Side-chain replacements in an antibody Fv against a bacterial antibiotic biosynthesis monooxygenase

The target, a bacterial antibiotic biosynthesis monooxygenase: MIGCGLLIRVHARPGREHDVEGFLREGCALVEDEVGTAAWIALRVNCTTFGAFVAFAAEEDRRAHLMGRLTTALLDRSDELFVRPPTIERVDVLGAKLPEAGKRLSHLGDLGY

The starting Fv, numbered sequentially along each chain: VH: QVQLQESGPGLVKPSETLSLTCTVSGFSPGFVQVHWVRQAPGKGLEWLGVIALLDVTAYNTPFTSRLTISVDTSKNQFSLKLSSVTAADTAVYYCAREKEYAFDHWGQGTLVTVSS VL: EIVLTQSPDFQSVTPKEKVTITCRASQSIGSNLHWYQQKPDQSPKLLIKHASTLVSGIPSRFSGSGSGTDFTLTINSLEAEDAATYYCQQVSNGIATFGQGTKLEIK

Predicted complex (target, then binder):
């Protein structure tokens, strides 16, 4: 099912950390209409470093995402929000365990952390 | 300030490859989507293709077998190659930067004539 | 594939009149429609982005409206310098399309 993905890492400008977090929290809405985007997992690594993992069934779905609303918004706001351009890497997915289709995890509340 | 400038030969012979360069300044070429658009004399705008993040490209369907778009970030240059040209490929060729799906900056365009 | 159809193709207009140009999308594109002005021998110039947002530096006599499939560009009190061809444009899944254009000429 999940075959490939993207690893995204961003570094917030001083004073823009909450804006970066808010952007990433809104990322689900920006990809909601992307049929081929199987998962969007937004991450806080530390106080100034954030990221995401995005999962796809096939390479053509990843290509569509790279031209989609979230990627466009990320690039458009890069100079405003980040101290340097985002790091975005293509990855192959070696294995995945995800909830059943149609079930969505709350990003913090449901996981207890 | 954002600038884009197209350059290339003004005349190309039929069946040969049209090769154009778009030199940019004022933004990082590897992290911005750049589109190519052409306009035949007296005609409307025709979108050709785009190059986006991680060198991902998309081409207008009639051109998928003939068109190659690329970027050389070390030279701040985007390139267009259109193979097997005919008189129908005579047009002004533009490069344009996309921001939020809109093309907010355009080059001045370069005329390419396909003639024997 | 999304097709944009503009109307009219051509309009001869008198200065100070109100001019309306329409663009219809073959399927819903939300508010993701943009308008350009192109004067003879010039590059297109972005006027309005996202259906209704006027670009900085563009005169306030230009406005845009619409969502979904039906969009309108309006020029209130046309000026002679507004004689040009106008295009609508959208991008969906990396693919851009333009309307066929609307040419405005001054009587």
């Amino acid at each position: 099912m999940i075959g490939c993905g993207l690893l995204i890492r961003v570094h917030a400008r001083p004073g823009r950390e909450h804006d970066v977090e808010g952007f990433l929290r809104e990322g689900c809405a920006l990809v909601e209409d992307e049929v081929g985007t199987a998962a969007w997992i937004a991450l806080r690594v530390n106080c100034t470093t954030f990221g995401a993992f995005v999962a796809f069934a096939a390479e053509e779905d990843r290509r569509a995402h790279l031209m989609g609303r979230l990627t466009t918004a990320l690039l458009d706001r890069s100079d405003e929000l980040f101290v340097r351009p985002p790091t975005i890497e293509r990855v192959d997915v070696l294995g995945a365990k995800l909830p059943e289709a149609g079930k969505r995890l709350s990003h913090l509340g449901d996981l207890g952390y | 300030q954002v600038q884009l400038q197209e350059s290339g030969p003004g005349l190309v012979k039929p069946s040969e490859t049209l090769s154009l360069t778009c030199t940019v300044s004022g933004f990082s070429p590897g992290f911005v989507q750049v589109h190519w658009v052409r306009q035949a004399p007296g005609k409307g705008l025709e979108w050709l293709g785009v190059i986006a993040l991680l060198d991902v490209t998309a081409y207008n369907t009639p051109f998928t077998s003939r068109l190659t778009i690329s970027v050389d970030t070390s030279k701040n240059q985007f390139s267009l190659k259109l193979s097997s040209v005919t008189a129908a490929d005579t047009a002004v060729y533009y490069c344009a930067r996309e921001k939020e799906y809109a093309f907010d900056h355009w080059g001045q365009g370069t005329l390419v004539t396909v003639s024997s | 594939e999304i097709v944009l159809t503009q109307s009219p193709d051509f309009q001869s207009v008198t200065p100070k009149e109100k001019v309306t140009i329409t663009c219809r999308a073959s399927q819903s594109i939300g508010s993701n429609l943009h308008w350009y002005q192109q004067k003879p021998d010039q590059s297109p110039k972005l006027l309005i982005k996202h259906a209704s947002t006027l670009v900085s530096g563009i005169p306030s006599r230009f406005s845009g409206s619409g969502s979904g499939t039906d969009f309108t560009l309006t020029i209130n009190s046309l000026e002679a310098e507004d004689a040009a061809t106008y295009y609508c444009q959208q991008v969906s899944n990396g693919i851009a399309t333009f309307g066929q254009g609307t040419k405005l000429e001054i009587k």

All structures and binding outcomes described here were predicted by computation, and none was measured.

1. The first candidate carried heavy-chain Val56Ala. The valine had rested against target Arg63, Leu66 and Met67. In this variant, predicted binding was about as strong as in the starting design, which was retained. Alanine kept only the Leu66 contact, and the backbone of heavy-chain Thr57 lost its hydrogen bond to target Arg63. A methyl group apparently sufficed in this setting.

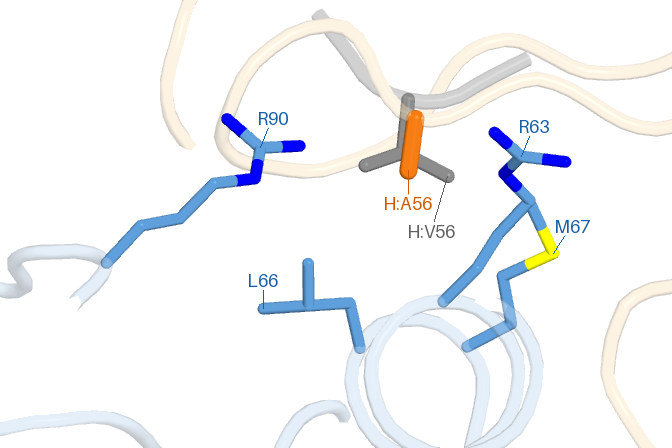
Heavy-chain Val56Ala, with the old side chain in gray, the new one in orange, and target Arg63, Leu66, Met67 and Arg90 in blue. Dashes in these pictures mark polar contacts in a single prediction; the discussion ignores those that don't recur across predictions.

2. Heavy-chain Tyr101Ser removed a CDR-H3 ring that had lain against target Thr72. With serine introduced, predicted affinity rose, and this candidate became the best design so far. Serine made no lasting contact with the target, so the contacts did not explain the gain. The ring may have cost more to accommodate than its packing returned.

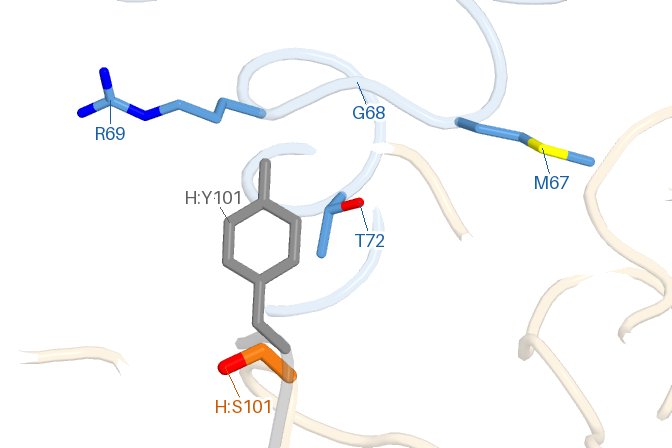
Heavy-chain Tyr101Ser with target Met67, Gly68, Arg69 and Thr72.

3. Heavy-chain Ala52Met was combined with light-chain Asn93Ile. The alanine had packed against target Met67, while the asparagine had grazed target Met67 and Gly68. Modelled binding was impaired, and both replacements were dropped. Both new side chains met Met67, but heavy-chain Ala58 lost that contact and heavy-chain Leu53 left target Leu66. Crowding around Met67 was a plausible cause, although neither replacement could be blamed alone.

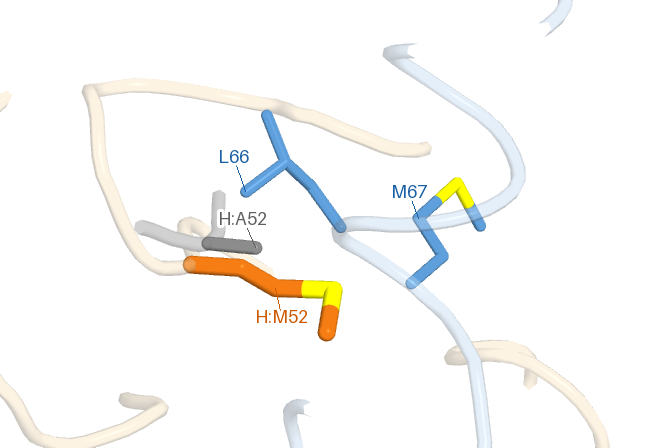
Heavy-chain Ala52Met with target Leu66 and Met67.

4. Light-chain Ser92Asp placed a negative charge in CDR-L3, where serine had made no persistent target contact. The candidate was predicted to rank above the best design so far, and took its place. Aspartate also lacked a stable partner, leaving the gain without a direct explanation. Longer-range attraction to positive charge on the target was one possibility.

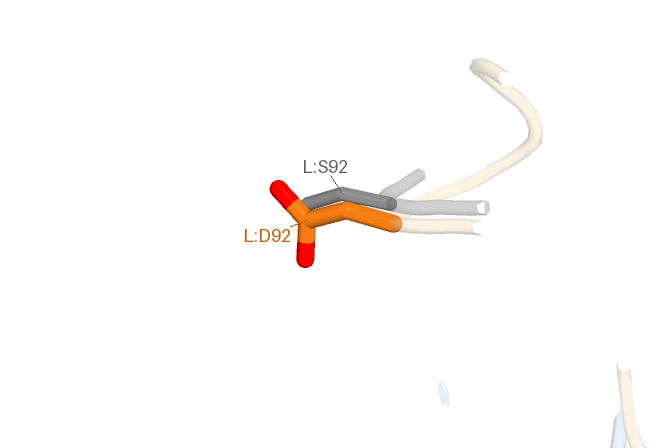
Light-chain Ser92Asp, with no target residue near enough to be drawn.

5. Heavy-chain Leu53Tyr and Glu100Gln came together. The leucine had lain among target Leu66, Leu75 and Ile88, and the glutamate had touched target Asp76 and bonded to it through its own backbone. Incorporating the pair sharply reduced computed affinity, and neither was kept. Tyrosine gained a hydrogen bond to the backbone of target Pro86 but gave up Leu66, while heavy-chain positions 99 and 100 both lost their hydrogen bonds to Asp76. A poorer fit in the hydrophobic patch, a looser hold on Asp76, or both could have been responsible.

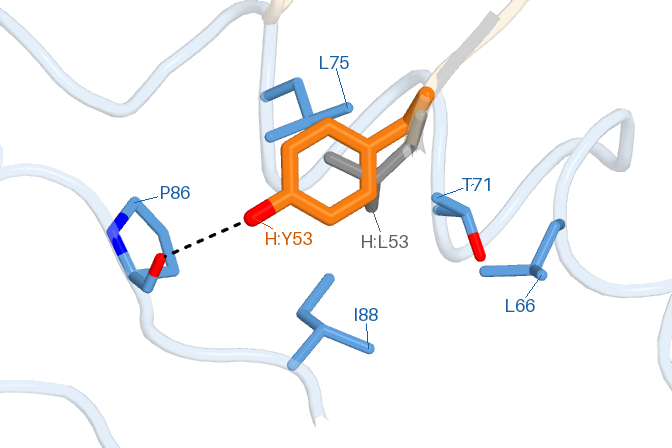
Heavy-chain Leu53Tyr with target Leu66, Thr71, Leu75, Pro86 and Ile88.

6. Heavy-chain Gln33Arg lengthened a CDR-H1 residue that had only brushed target Met67 and Thr72. The modelled association was about as strong as in the best design so far, so glutamine stayed. Arginine formed hydrogen bonds to Thr72 and the backbone of Met67. Their value was perhaps offset by the cost of desolvating and ordering a long, charged side chain.

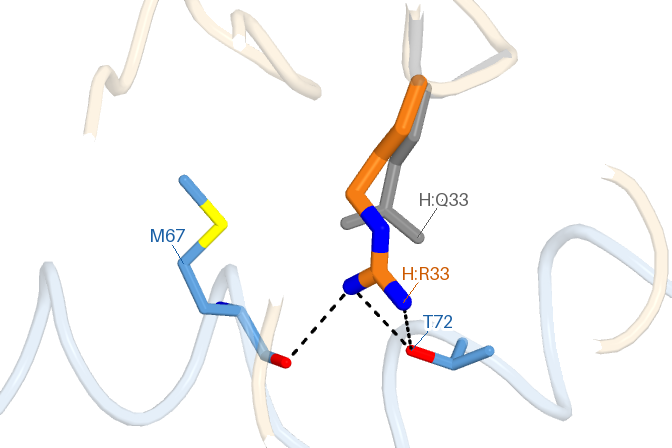
Heavy-chain Gln33Arg with target Met67 and Thr72.

7. Heavy-chain Phe31Arg replaced a ring that had covered target Leu75, Pro85 and Pro86. With arginine in place, predicted affinity fell, and phenylalanine was retained. A hydrogen bond to the Pro86 backbone replaced the packing, and the bonds from heavy-chain Thr57 to target Arg63 and from heavy-chain Lys99 to target Asp76 disappeared. This nonpolar surface seemed better served by an aromatic ring than by a charged group.

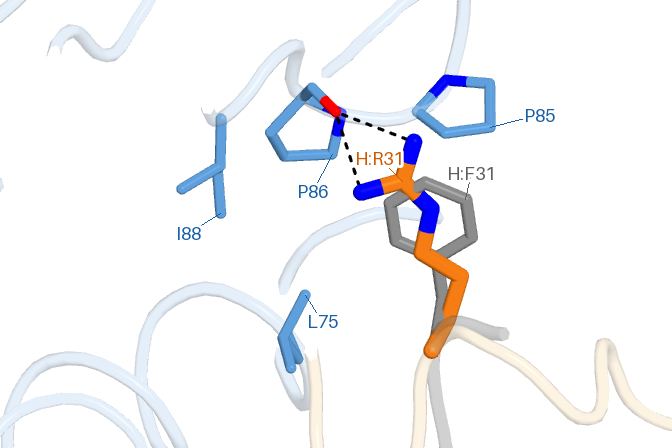
Heavy-chain Phe31Arg with target Leu75, Pro85, Pro86 and Ile88.

8. Heavy-chain Glu98Gln was paired with light-chain Asn93Tyr. The glutamate had scarcely reached target Thr72, and the asparagine had skimmed target Met67, Gly68 and Arg69. Predicted binding was greatly improved, and both replacements were carried forward. Tyrosine settled against target Glu34, Ala64, Gly68 and Arg69 and hydrogen-bonded to Glu34, while light-chain Asp92 gained a salt bridge to Arg69. Heavy-chain Gln98 remained at the margin. The contacts suggested that the tyrosine mattered more, but removal of the glutamate's charge could also have contributed.

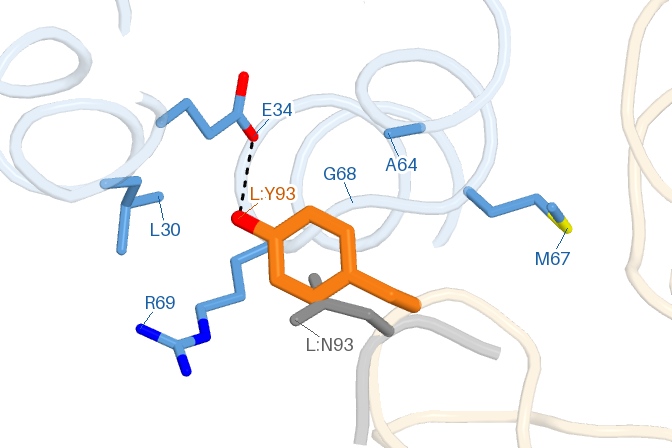
Light-chain Asn93Tyr with target Leu30, Glu34, Ala64, Met67, Gly68 and Arg69.

9. Light-chain Asp92Ser restored the original residue where aspartate had been paired with target Arg69. As a binder, this candidate was predicted to rank far below the best design so far, and aspartate stayed. Serine found no regular partner, and light-chain Tyr93 lost both its hydrogen bond to target Glu34 and its packing against Arg69. Besides supplying attraction, the salt bridge probably held the arginine in position for the neighboring ring.

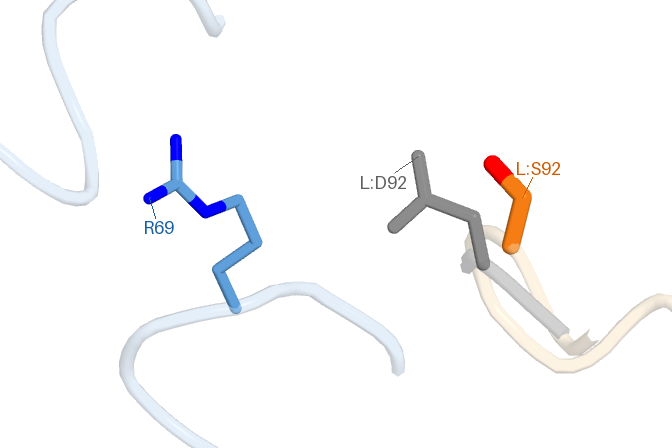
Light-chain Asp92Ser with target Arg69.

10. Heavy-chain Val56Gly removed the CDR-H2 side chain that had spanned Arg63, Leu66 and Met67 on a target helix. In this variant, computed binding was much weaker than in the best design so far, and valine was kept. Glycine made only glancing contact with Met67. Since alanine had been tolerated in an earlier background, the position seemed to need at least a small side chain, either for packing or to restrain the loop.

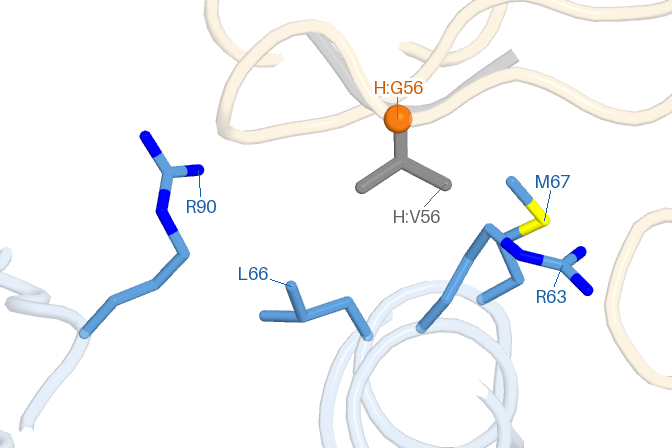
Heavy-chain Val56Gly with target Arg63, Leu66, Met67 and Arg90.

11. Heavy-chain Leu54Trp enlarged a residue that had contacted target Leu66, Ile88 and Arg90, with a hydrogen bond from its backbone to Arg90. With tryptophan introduced, predicted affinity fell, and the candidate was set aside. The indole kept the packing partners and also reached target Leu6, but the backbone bond was lost. Fitting the larger ring may have displaced the main chain at a cost that the added contact did not repay.

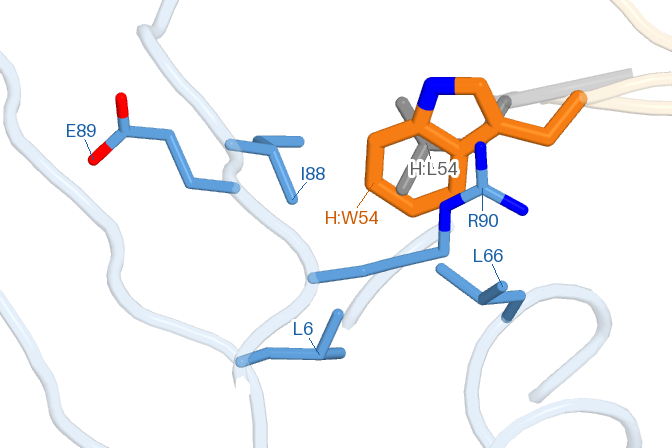
Heavy-chain Leu54Trp with target Leu6, Leu66, Ile88, Glu89 and Arg90.

12. Heavy-chain Val56Ile added a carbon to the side chain lying on target Arg63, Leu66 and Met67. Binding was predicted to be impaired, and valine again remained. Isoleucine touched the same residues, so the contacts offered no explanation. The space against the helix may have been too tight for the longer branch.

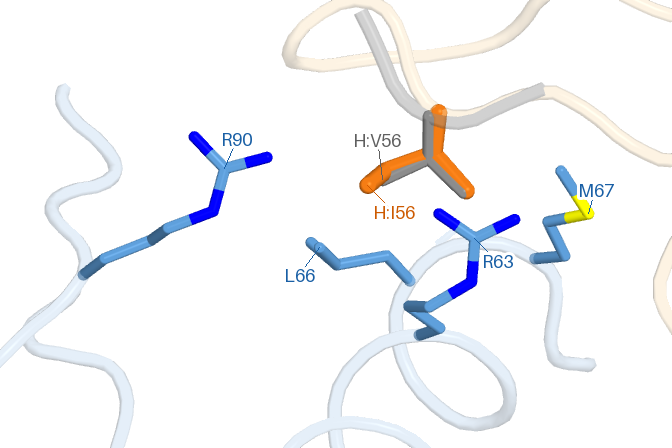
Heavy-chain Val56Ile with target Arg63, Leu66, Met67 and Arg90.

13. Heavy-chain Ala52Val put a branched side chain where alanine had met target Met67. Incorporating it greatly reduced modelled affinity, and it was not kept. Valine still touched Met67, but heavy-chain Leu54 lost its packing against target Leu66 and Arg90, along with its backbone bond to Arg90. A new salt bridge from heavy-chain Asp55 to that arginine did not compensate. Bulk close to the backbone probably pushed CDR-H2 out of position.

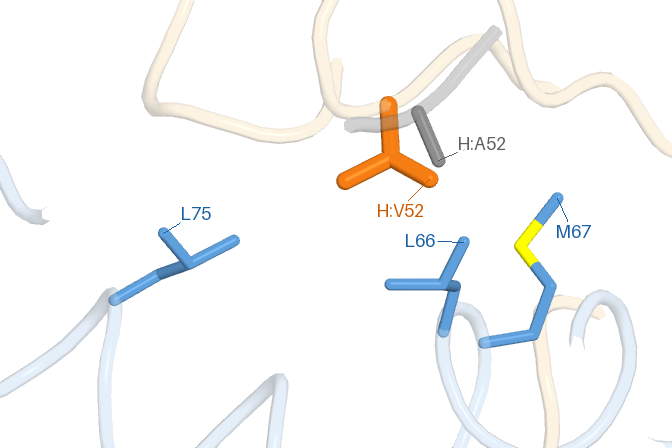
Heavy-chain Ala52Val with target Leu66, Met67 and Leu75.

14. Heavy-chain Leu54Tyr replaced the leucine that had adjoined target Leu66, Ile88 and Arg90. The candidate ranked alongside the best design so far in predicted binding and did not displace it. Tyrosine leaned on Arg90 without the former backbone bond and instead hydrogen-bonded to the backbone of Ile88. Heavy-chain Leu53 lost target Leu66 and Leu75, and heavy-chain Val56 also left Leu66. The new polar contact appeared roughly to balance these losses.

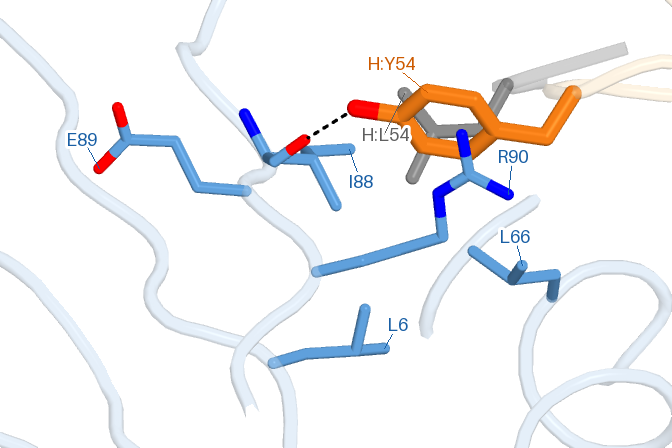
Heavy-chain Leu54Tyr with target Leu6, Leu66, Ile88, Glu89 and Arg90.

15. Light-chain Asp92Asn exchanged the carboxylate that had paired with target Arg69 for an amide of similar size. The replacement lowered expected affinity, and aspartate was retained. Asparagine held no lasting contact, and light-chain Tyr93 no longer lay against Arg69. Taken with the serine result, this suggested that the position depended on negative charge and that shape alone was not enough.

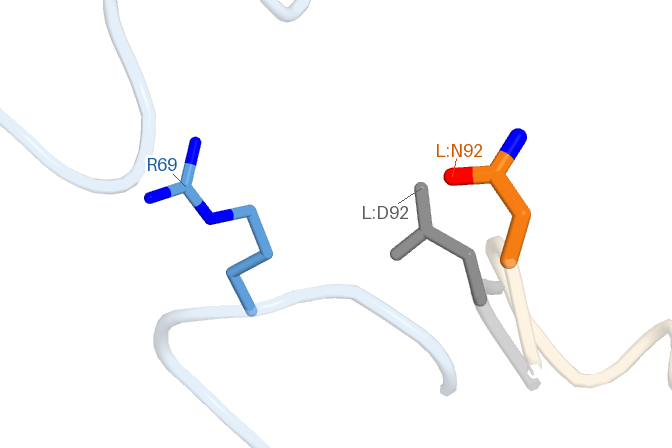
Light-chain Asp92Asn with target Arg69.

16. Heavy-chain Gln33Met and Lys99Arg were made together. The glutamine had lightly touched target Leu66, Met67 and Thr72, and the lysine had rested on target Asp76 and bonded to its backbone. Predicted binding was about as strong as in the best design so far, and neither replacement was adopted. Methionine packed against Met67, while arginine kept the lysine's contacts and added a salt bridge to Asp76. Either these additions were worth little or the two replacements offset each other.

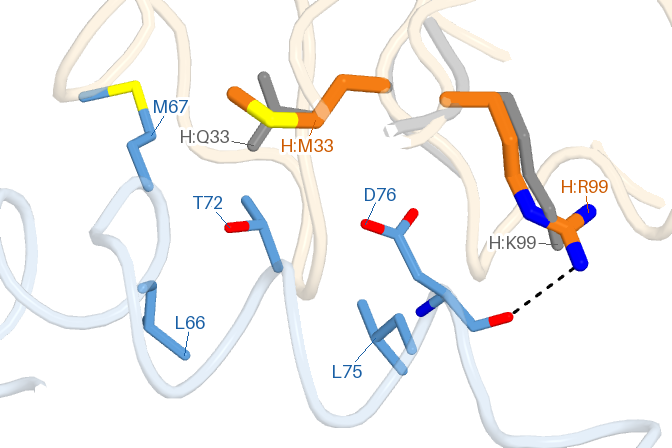
Heavy-chain Gln33Met and Lys99Arg with target Leu66, Met67, Thr72, Leu75 and Asp76.

17. Heavy-chain Ala52Gly removed the methyl group that had pressed on target Met67. With glycine introduced, predicted affinity rose, and the replacement was kept. Glycine hardly reached Met67 and heavy-chain Ala58 lost contact with it, but heavy-chain Gln33 now packed against that methionine and hydrogen-bonded to target Thr72. The extra room probably let the surfaces settle together, consistent with the poorer results of the candidates bearing valine or methionine here.

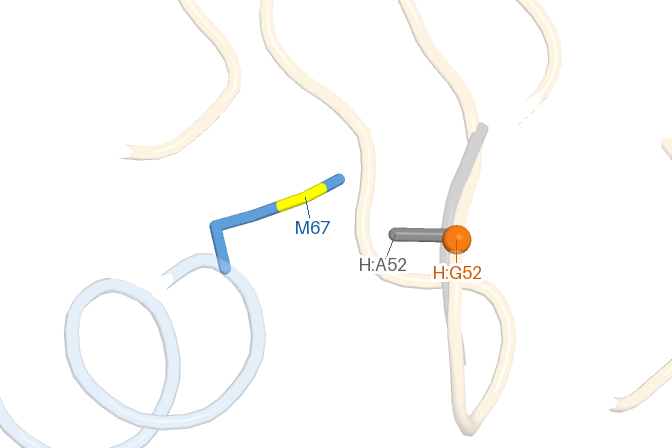
Heavy-chain Ala52Gly with target Met67.

Candidate 17 was the best design overall, with a confidently modelled interface and far better predicted binding than the starting Fv. It carried heavy-chain Ala52Gly, Glu98Gln and Tyr101Ser, together with light-chain Ser92Asp and Asn93Tyr.

Its sequence: VH: QVQLQESGPGLVKPSETLSLTCTVSGFSPGFVQVHWVRQAPGKGLEWLGVIGLLDVTAYNTPFTSRLTISVDTSKNQFSLKLSSVTAADTAVYYCARQKESAFDHWGQGTLVTVSS VL: EIVLTQSPDFQSVTPKEKVTITCRASQSIGSNLHWYQQKPDQSPKLLIKHASTLVSGIPSRFSGSGSGTDFTLTINSLEAEDAATYYCQQVDYGIATFGQGTKLEIK

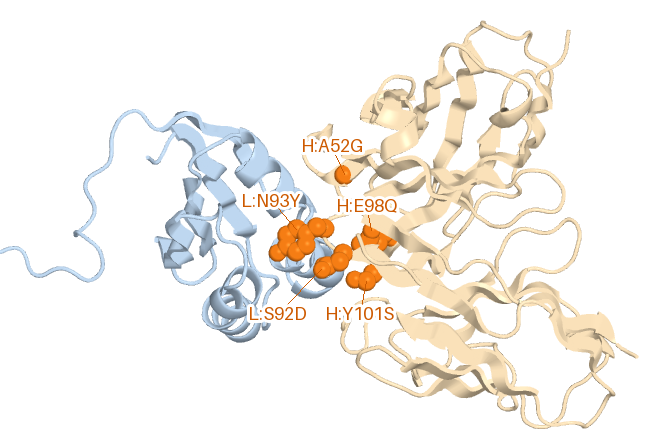
The whole final complex, with the target in pale blue, the binder in pale orange and the side chains that differ from the start as orange spheres.

Against this target, the predictions favored nonpolar heavy-chain residues of closely matched size. Phe31 covered target Leu75, Pro85 and Pro86, and Leu53 met target Leu66, Leu75 and Ile88. Heavy-chain Leu54 combined packing with a backbone bond to target Arg90, although tyrosine served about equally well. Heavy-chain position 56 suited valine, with alanine tolerated, while position 52 did best as glycine, leaving room for target Met67. Hydrogen bonds ran from heavy-chain Gln33 to target Thr72 and from heavy-chain Lys99 and Glu100 to target Asp76, and serine was preferred to tyrosine at heavy-chain position 101. On the light chain, the predictions favored aspartate at position 92 for target Arg69, beside a tyrosine at position 93 that lay against the same arginine and bonded to target Glu34.

The predictions disfavored loss of that light-chain charge and, on the heavy chain, added bulk at position 52, glycine or isoleucine at 56, tryptophan at 54, arginine at 31, and the pairing of Leu53Tyr with Glu100Gln. An extra hydrogen bond or salt bridge did not by itself ensure better predicted binding, particularly when existing packing was given up to make it.